# Fitting a helix to a site of mixed charge on a glutamine amidotransferase domain

The site on this bacterial glutamine amidotransferase domain-containing protein posed a problem of mixed chemistry. Its loops and helices placed nonpolar side chains among acidic and basic ones, and an 81-residue minibinder had to accommodate them all. Every structure and binding effect described here was computed by a predictive model rather than measured.

Target sequence: MHIHYLQHVPFEDLGSLEAALLGMGHTIGCTRLYADDPLPTIDDFDALIVMGGPMGVHDEPLYPWLGDEKALLRSVIGDTRKPLLGICLGAQLIATVLGTEVRRNPHREIGWFPLQLDPAFIASRWGDCLADGTFAFHWHGDTFTMPQGSLPIGSSEACLTQGYILDGRIIGLQFHLETTANSAKALISECADELDDSPFVQSAETIMAHSEHFTRINTSAAALVKQWLSGDSEP

Starting binder sequence: MTPREKRAVLAAAERFFADPLNDENYAALLALVEGQPEAPLIAELMDQIRDVLENEPEKPWRVGRLKWRARWAIDDMLGIR

A model of the two together, with the target as the first chain:
Amino acid sequence: MHIHYLQHVPFEDLGSLEAALLGMGHTIGCTRLYADDPLPTIDDFDALIVMGGPMGVHDEPLYPWLGDEKALLRSVIGDTRKPLLGICLGAQLIATVLGTEVRRNPHREIGWFPLQLDPAFIASRWGDCLADGTFAFHWHGDTFTMPQGSLPIGSSEACLTQGYILDGRIIGLQFHLETTANSAKALISECADELDDSPFVQSAETIMAHSEHFTRINTSAAALVKQWLSGDSEP
Amino acid sequence: MTPREKRAVLAAAERFFADPLNDENYAALLALVEGQPEAPLIAELMDQIRDVLENEPEKPWRVGRLKWRARWAIDDMLGIR
């Protein structure tokens, strides 16, 4: 399949997903919104991935391309059956297009925190992709409400809604499974001033001390996208 | 701070974030936070947002990060977090 991804900043790329998708025999295209690359049309790809970034979902005054990005997402959702995956900001953008609210989370959540998976997710065809209690990588301050009719993925102590799966093809993850040690270093380098002593914010030293967590989430990321691209429309 | 005053701060913040180089938006928000313990941090973040826009236009994502920090500081000031 030809997989296209939308990148909002230089330091939030596909991470581990690039090697995983290429290893499965897929081809990859990219739109770098921060570099004013043109958006694709729905005929230019077989599946779409929307990466993270520091933009708010309604920040069109600062980032005019957000309007066109949302229009593309509406087309993928409404005019196709193509697989759509959003990560962090990407999940929030998809949730907005689906008509749900994106708002300030009660806590900033930055670093390694465990996911409590929803029993329905565990029982679904997705349940073998991610273990209950997995320490996922987090870097967010906003949250979303669940899209109508979606399968909930789970929660963390800091954030009640960590993800959704709609129609077996539209996935939103508030957390990161794709982040590598190099991705995390780049994030810390650009965003170190966000690391404070808040209850759900870890230090750079703590984030980088857990190489085993990167390996686990990257394995789960590969399993999830393999299932996502399998063509099964079951929830 | 009264509910009306809090709404005025939030409205001024949204106007500033939508157009930070507008001197009226800058002055309006700064005046509304004056005297609060969080005001020095909020003012510093507002100045950094303007500096990125003027001097680092090729890195627009830095505005988003600074805006996020400023919104959290304003929420702390207003007691709504």

The starting binder touched the target mostly through helix 4, from Pro60 to Asp75. Each variant was made from, and compared with, the best design so far, called the incumbent.

## The contact face of helix 4

With Pro60→Ile/Arg65→Lys/Asp75→Ser in the binder, predicted affinity fell. Pro60 had rested against target Tyr63, while Arg65 and Asp75 had formed salt bridges with target Glu194 and Arg104, respectively. Lysine has a shorter reach than arginine and serine has no charge, so both pairings may have suffered, but the variant could not be placed reliably on the target.

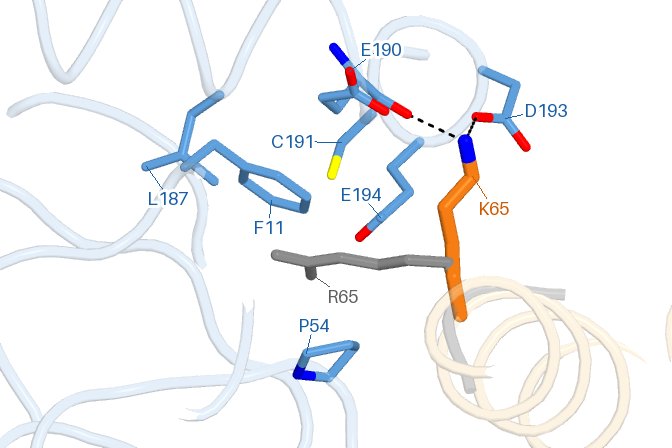
Binder Arg65→Lys, with the old side chain gray, the new one orange and target residues, including Pro54, Cys191 and Glu194, blue. Throughout, dashed lines are the polar contacts of just the one model drawn; the text goes by what most predictions agree on, which may be fewer bonds.

Ala18→Phe/Lys67→Arg/Arg69→His also lowered predicted affinity. In the incumbent, Ala18 of helix 1 touched target Pro61, Lys67 paired with target Asp59, and Arg69 with target Asp193. A bulky phenylalanine or a mostly neutral histidine could have disturbed these contacts, though the binding geometry was uncertain and no change was isolated.

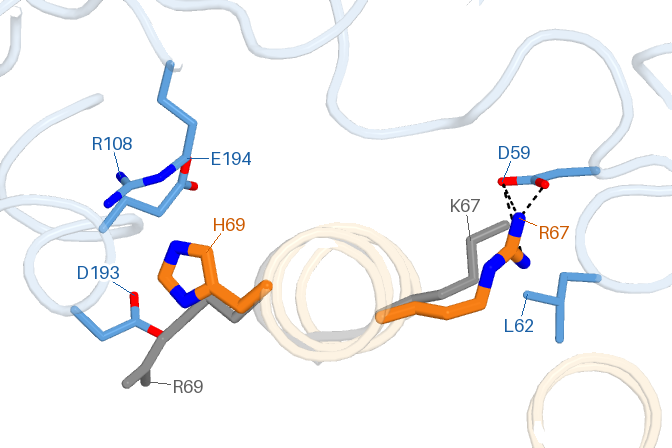
Binder Arg69→His/Lys67→Arg, with target Asp59, Leu62 and Asp193.

After Lys67→Met/Arg71→Gln/Asp75→Tyr, predicted affinity fell steeply. Glutamine removed a positive charge from beside target Arg104, but the other changes removed the charges that had paired with target Asp59 and Arg104. Those losses plausibly outweighed any relief, although no dependable complex emerged.

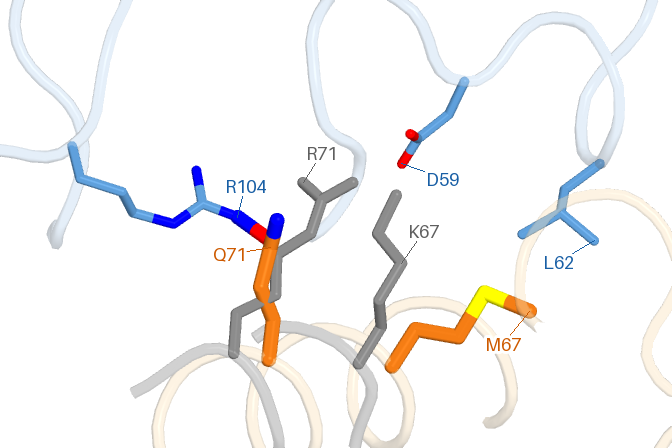
Binder Lys67→Met/Arg71→Gln, with target Asp59, Leu62 and Arg104.

## The patch around target Pro54 and Cys191

Arg65→Tyr raised predicted affinity, and this variant became the incumbent. Tyrosine gave up the salt bridge to target Glu194 but kept contact with Pro54 and Cys191, reached Phe11 and hydrogen-bonded to Glu12. Elsewhere, binder Pro20 met target Leu62, and binder Trp68 traded target Arg108 for Asp142. An aromatic ring apparently suited this largely nonpolar patch better than a flexible, charged chain.

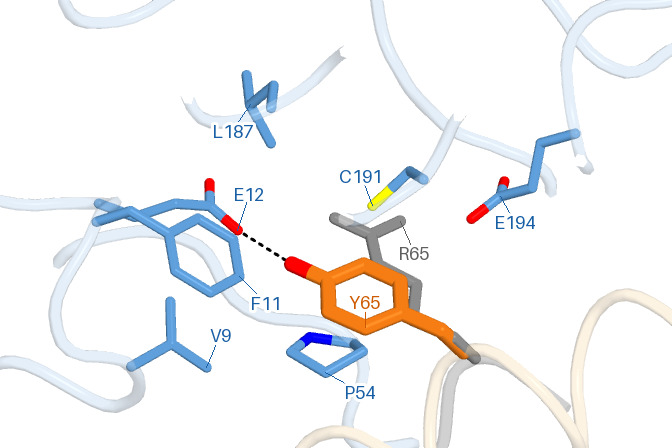
Binder Arg65→Tyr, with target Phe11, Glu12, Pro54 and Cys191.

Tyr65→Arg/Arg69→Lys/Trp72→Tyr brought a large fall in predicted affinity. It undid the previous change, shortened the partner of target Asp193, and shrank the ring that had lain against target His107, Arg108 and Gly141. Unlike the starting design, which also had Arg65, this variant had no clear placement, suggesting that at least one of the other changes contributed.

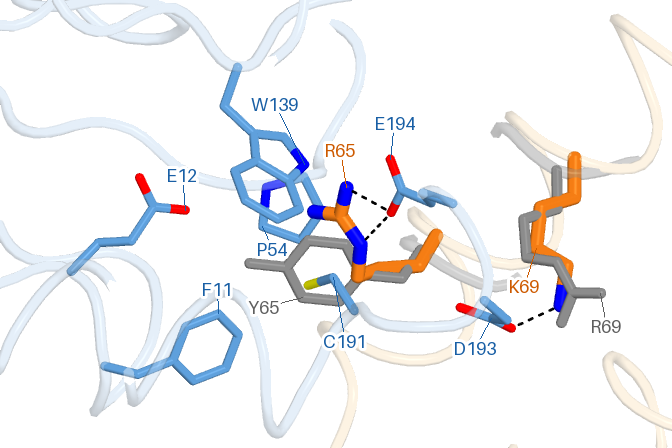
Binder Tyr65→Arg/Arg69→Lys, with target Phe11, Pro54, Cys191 and Asp193.

## Target Tyr63 and the aspartates

Pro60→Leu alone sent predicted affinity sharply down. The backbone of binder Pro60 had hydrogen-bonded to target Tyr63. Proline restricts the backbone and often suits the start of a helix, so it may have supported this incumbent's particular fit, but the new structure was too uncertain to tell.

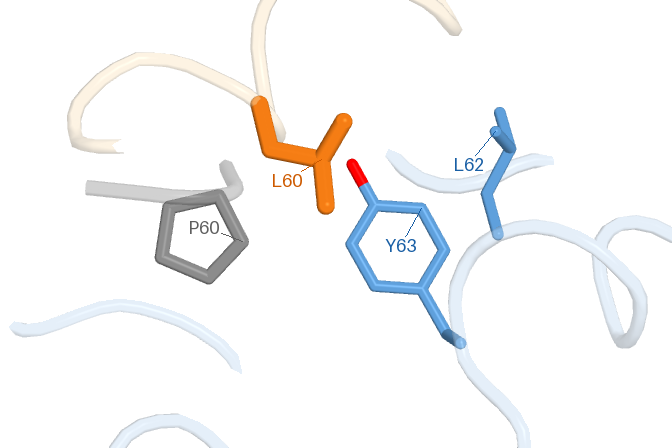
Binder Pro60→Leu, with target Leu62 and Tyr63.

With Arg69→Met, predicted affinity fell. Arginine had both leaned on target Asp193 and formed a salt bridge with it. Methionine offers a long chain without the charge, so the charge probably mattered, although the new contacts could not be established.

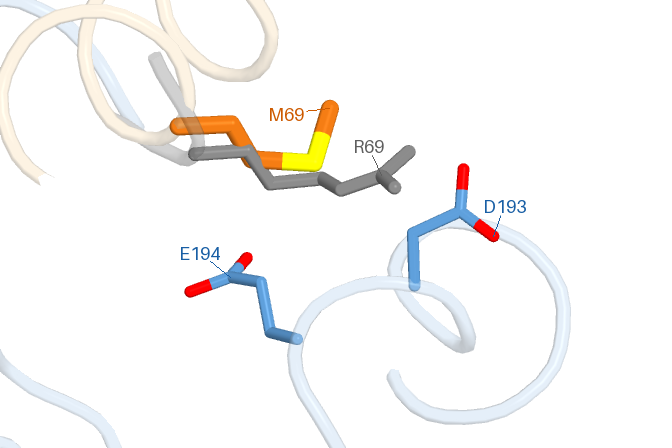
Binder Arg69→Met, with target Asp193 and Glu194.

Lys67→Arg lowered predicted affinity greatly. Lysine had paired with target Asp59, whereas the arginine variant yielded no trustworthy arrangement. Because the charge was unchanged, the likely difficulty was shape: arginine's broad, flat guanidinium group needs different space and angles from lysine's compact amino group.

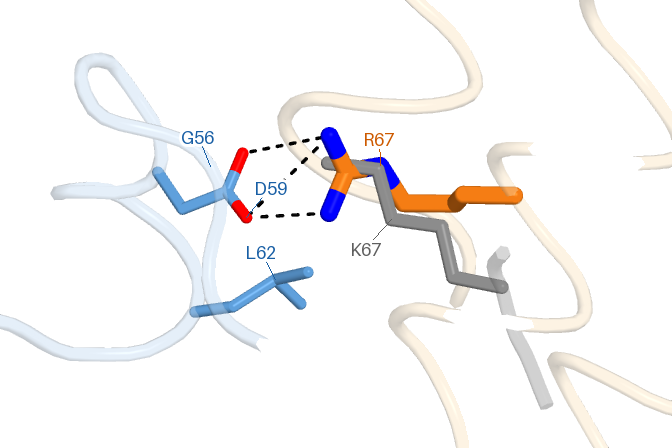
Binder Lys67→Arg, with target Gly56, Asp59 and Leu62.

## From target Phe11 to Arg104

Tyr65→Phe/Arg71→Asn produced a large rise in predicted affinity, and both changes were carried forward. Phenylalanine lost the hydrogen bond to target Glu12 but still lay against Phe11, Pro54 and Cys191, so the hydroxyl appeared dispensable. Asparagine stayed in contact with target Arg104 without setting a positive charge beside it, and binder Trp68 returned from target Asp142 to Arg108. Relief of repulsion was a plausible source of the gain, but neither change was tested alone.

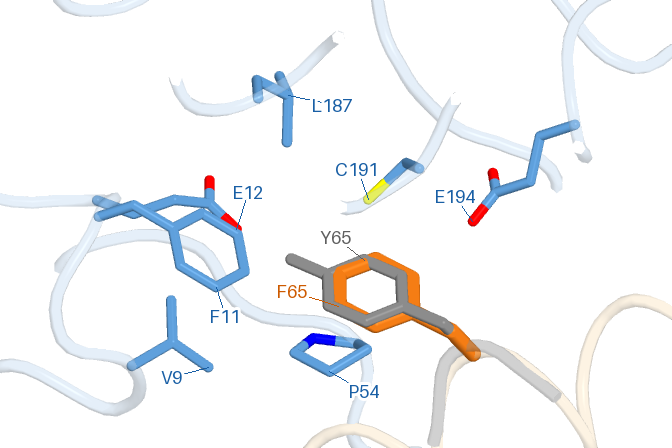
Binder Tyr65→Phe, with target Phe11, Glu12, Pro54 and Cys191.

## The start and middle of helix 4

On this incumbent, Pro60→Leu again caused a large fall in predicted affinity. Leucine kept the backbone hydrogen bond to target Tyr63 and also nestled against that residue, while neighbouring binder Trp61 lost contact with target Tyr34. These small differences did not readily explain so large a loss.

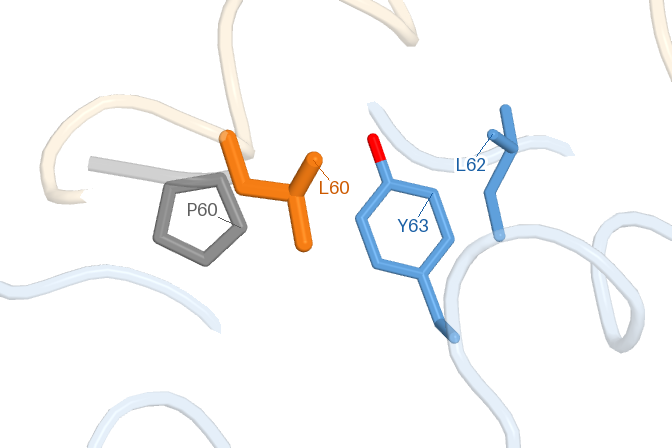
Binder Pro60→Leu, beside target Leu62 and Tyr63.

Under Lys67→Asp/Trp68→His, predicted affinity dropped a long way. Aspartate faced target Asp59 with a like charge where there had been a salt bridge. Histidine hydrogen-bonded to the backbone of target Pro54 but gave up tryptophan's contacts with Arg108, Gly141 and Glu194. Binder Pro20 and Val63 also parted from target Leu62. The charge reversal was a likely cause, though its share could not be separated.

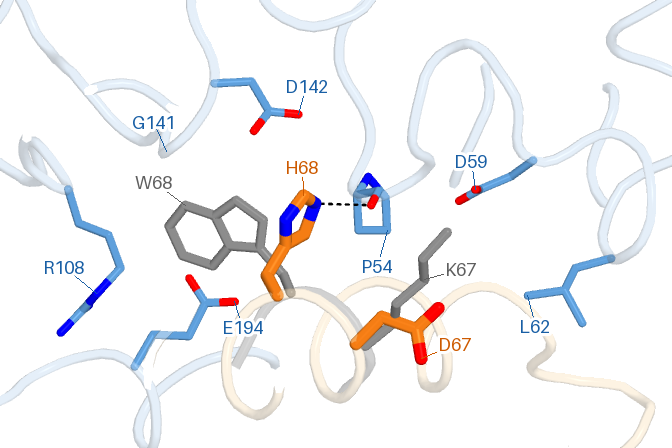
Binder Trp68→His/Lys67→Asp, with target Pro54, Asp59, Arg108 and Gly141.

## The outer scaffold and the central contacts

Arg4→Glu left predicted affinity essentially unchanged and was not kept. Neither side chain at this helix 1 position made lasting contact with the target, which probably explained why reversing this charge mattered so little.

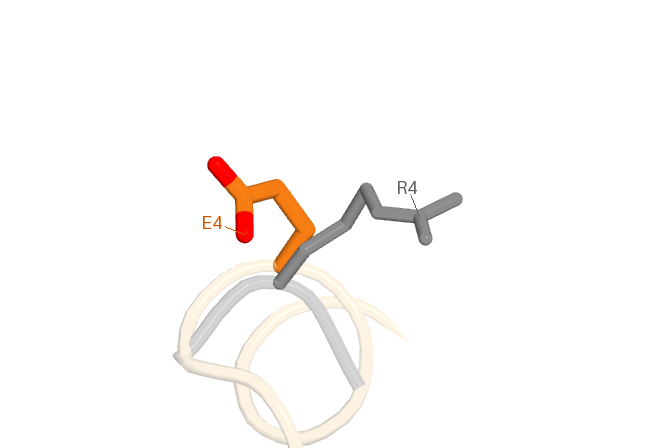
Binder Arg4→Glu, with no target residue near enough to draw.

With Pro60→Leu/Phe65→Tyr/Trp68→Ser, predicted affinity rose, making this variant the incumbent. Leu60 added packing against target Tyr63 and kept the backbone hydrogen bond. Tyr65 touched target Pro54 and Cys191 but no longer Phe11. Ser68 made no persistent contact in place of tryptophan's, and binder Trp61 lost target Tyr34 and Pro54.

The contacts, mostly losses, did not account for the gain. Removing a bulky tryptophan may have let the helix settle in a way that accommodated leucine, but no single change could be credited. A change that had been very costly alone was thus compatible with improvement in different company.

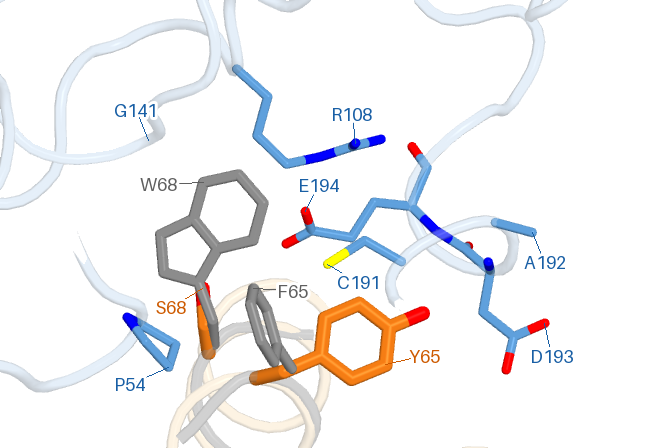
Binder Phe65→Tyr/Trp68→Ser, with target Pro54, Arg108, Gly141 and Cys191.

Gln36→Asp reduced predicted affinity. This binder loop position had no stable contact with the target before or after, so the interface offered no direct explanation.

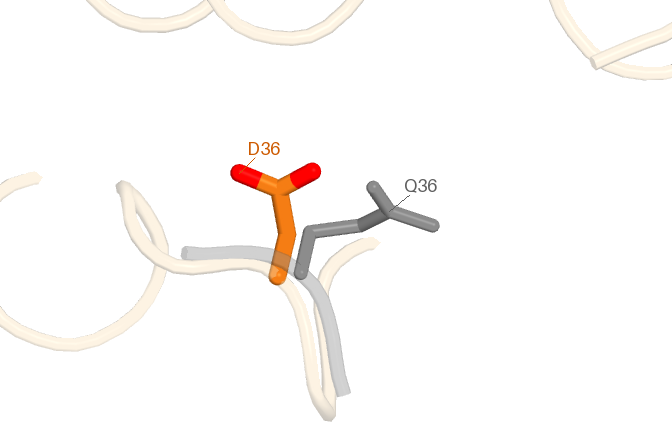
Binder Gln36→Asp, with no target residue close enough to show.

For Lys67→His, predicted affinity fell. The salt bridge to target Asp59 gave way to a glancing contact, presumably because histidine is shorter than lysine and mostly uncharged at neutral pH.

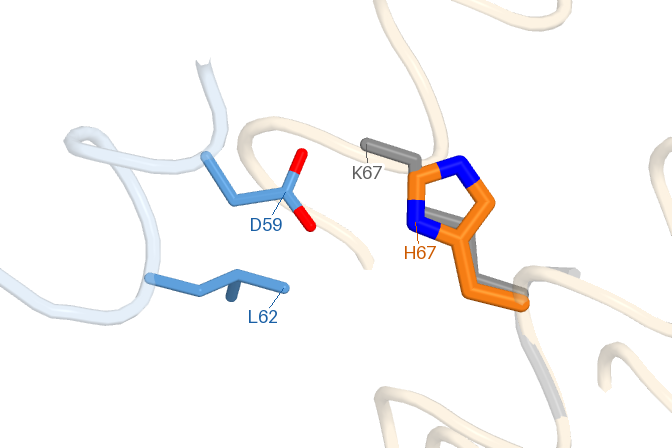
Binder Lys67→His, with target Asp59 and Leu62.

## The interface as a whole

The best design overall was the Pro60→Leu/Phe65→Tyr/Trp68→Ser variant, which differed from the start by Pro60→Leu/Arg65→Tyr/Trp68→Ser/Arg71→Asn. Its predicted affinity was far higher than the start's, and its interface was modelled with confidence.

Final binder sequence: MTPREKRAVLAAAERFFADPLNDENYAALLALVEGQPEAPLIAELMDQIRDVLENEPEKLWRVGYLKSRANWAIDDMLGIR

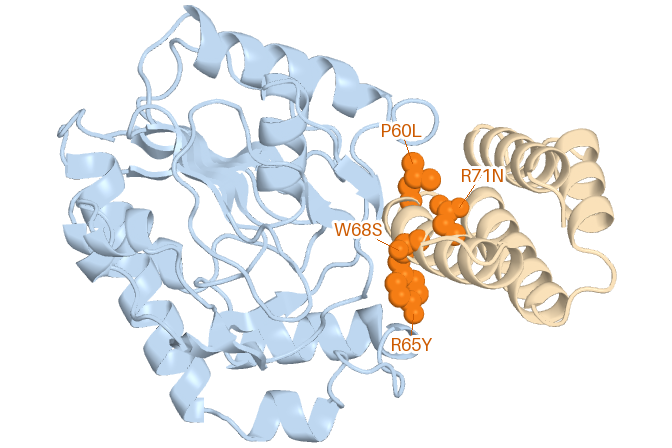
The final complex, with the target pale blue, the binder pale orange and side chains that differ from the start as orange spheres.

The predictions favored a helix combining nonpolar packing with well-placed charges. At binder position 65 they preferred an aromatic ring against target Pro54 and Cys191. They favored lysine at 67 for target Asp59 and arginine at 69 for target Asp193. Beside target Arg104, the best designs carried neutral Asn71 and acidic Asp75, although these positions were only varied in combinations.

Binder Trp61, never varied, covered target Val9, Pro10, Phe11 and Glu190, while binder Trp72 lay against target Arg104, Pro106, His107, Arg108 and Gly141. The backbone at binder positions 60 and 64 held target Tyr63, and binder Ala18, Pro20 and Val63 supplied nonpolar contacts around target Pro61 and Leu62.

The predictions argued against replacing binder Lys67, even with arginine, against removing the charge at 69, and probably against like charges facing target Asp59 or Arg104. They also disfavored leucine at binder position 60 as a lone change, accepting it only together with Tyr65 and the small Ser68.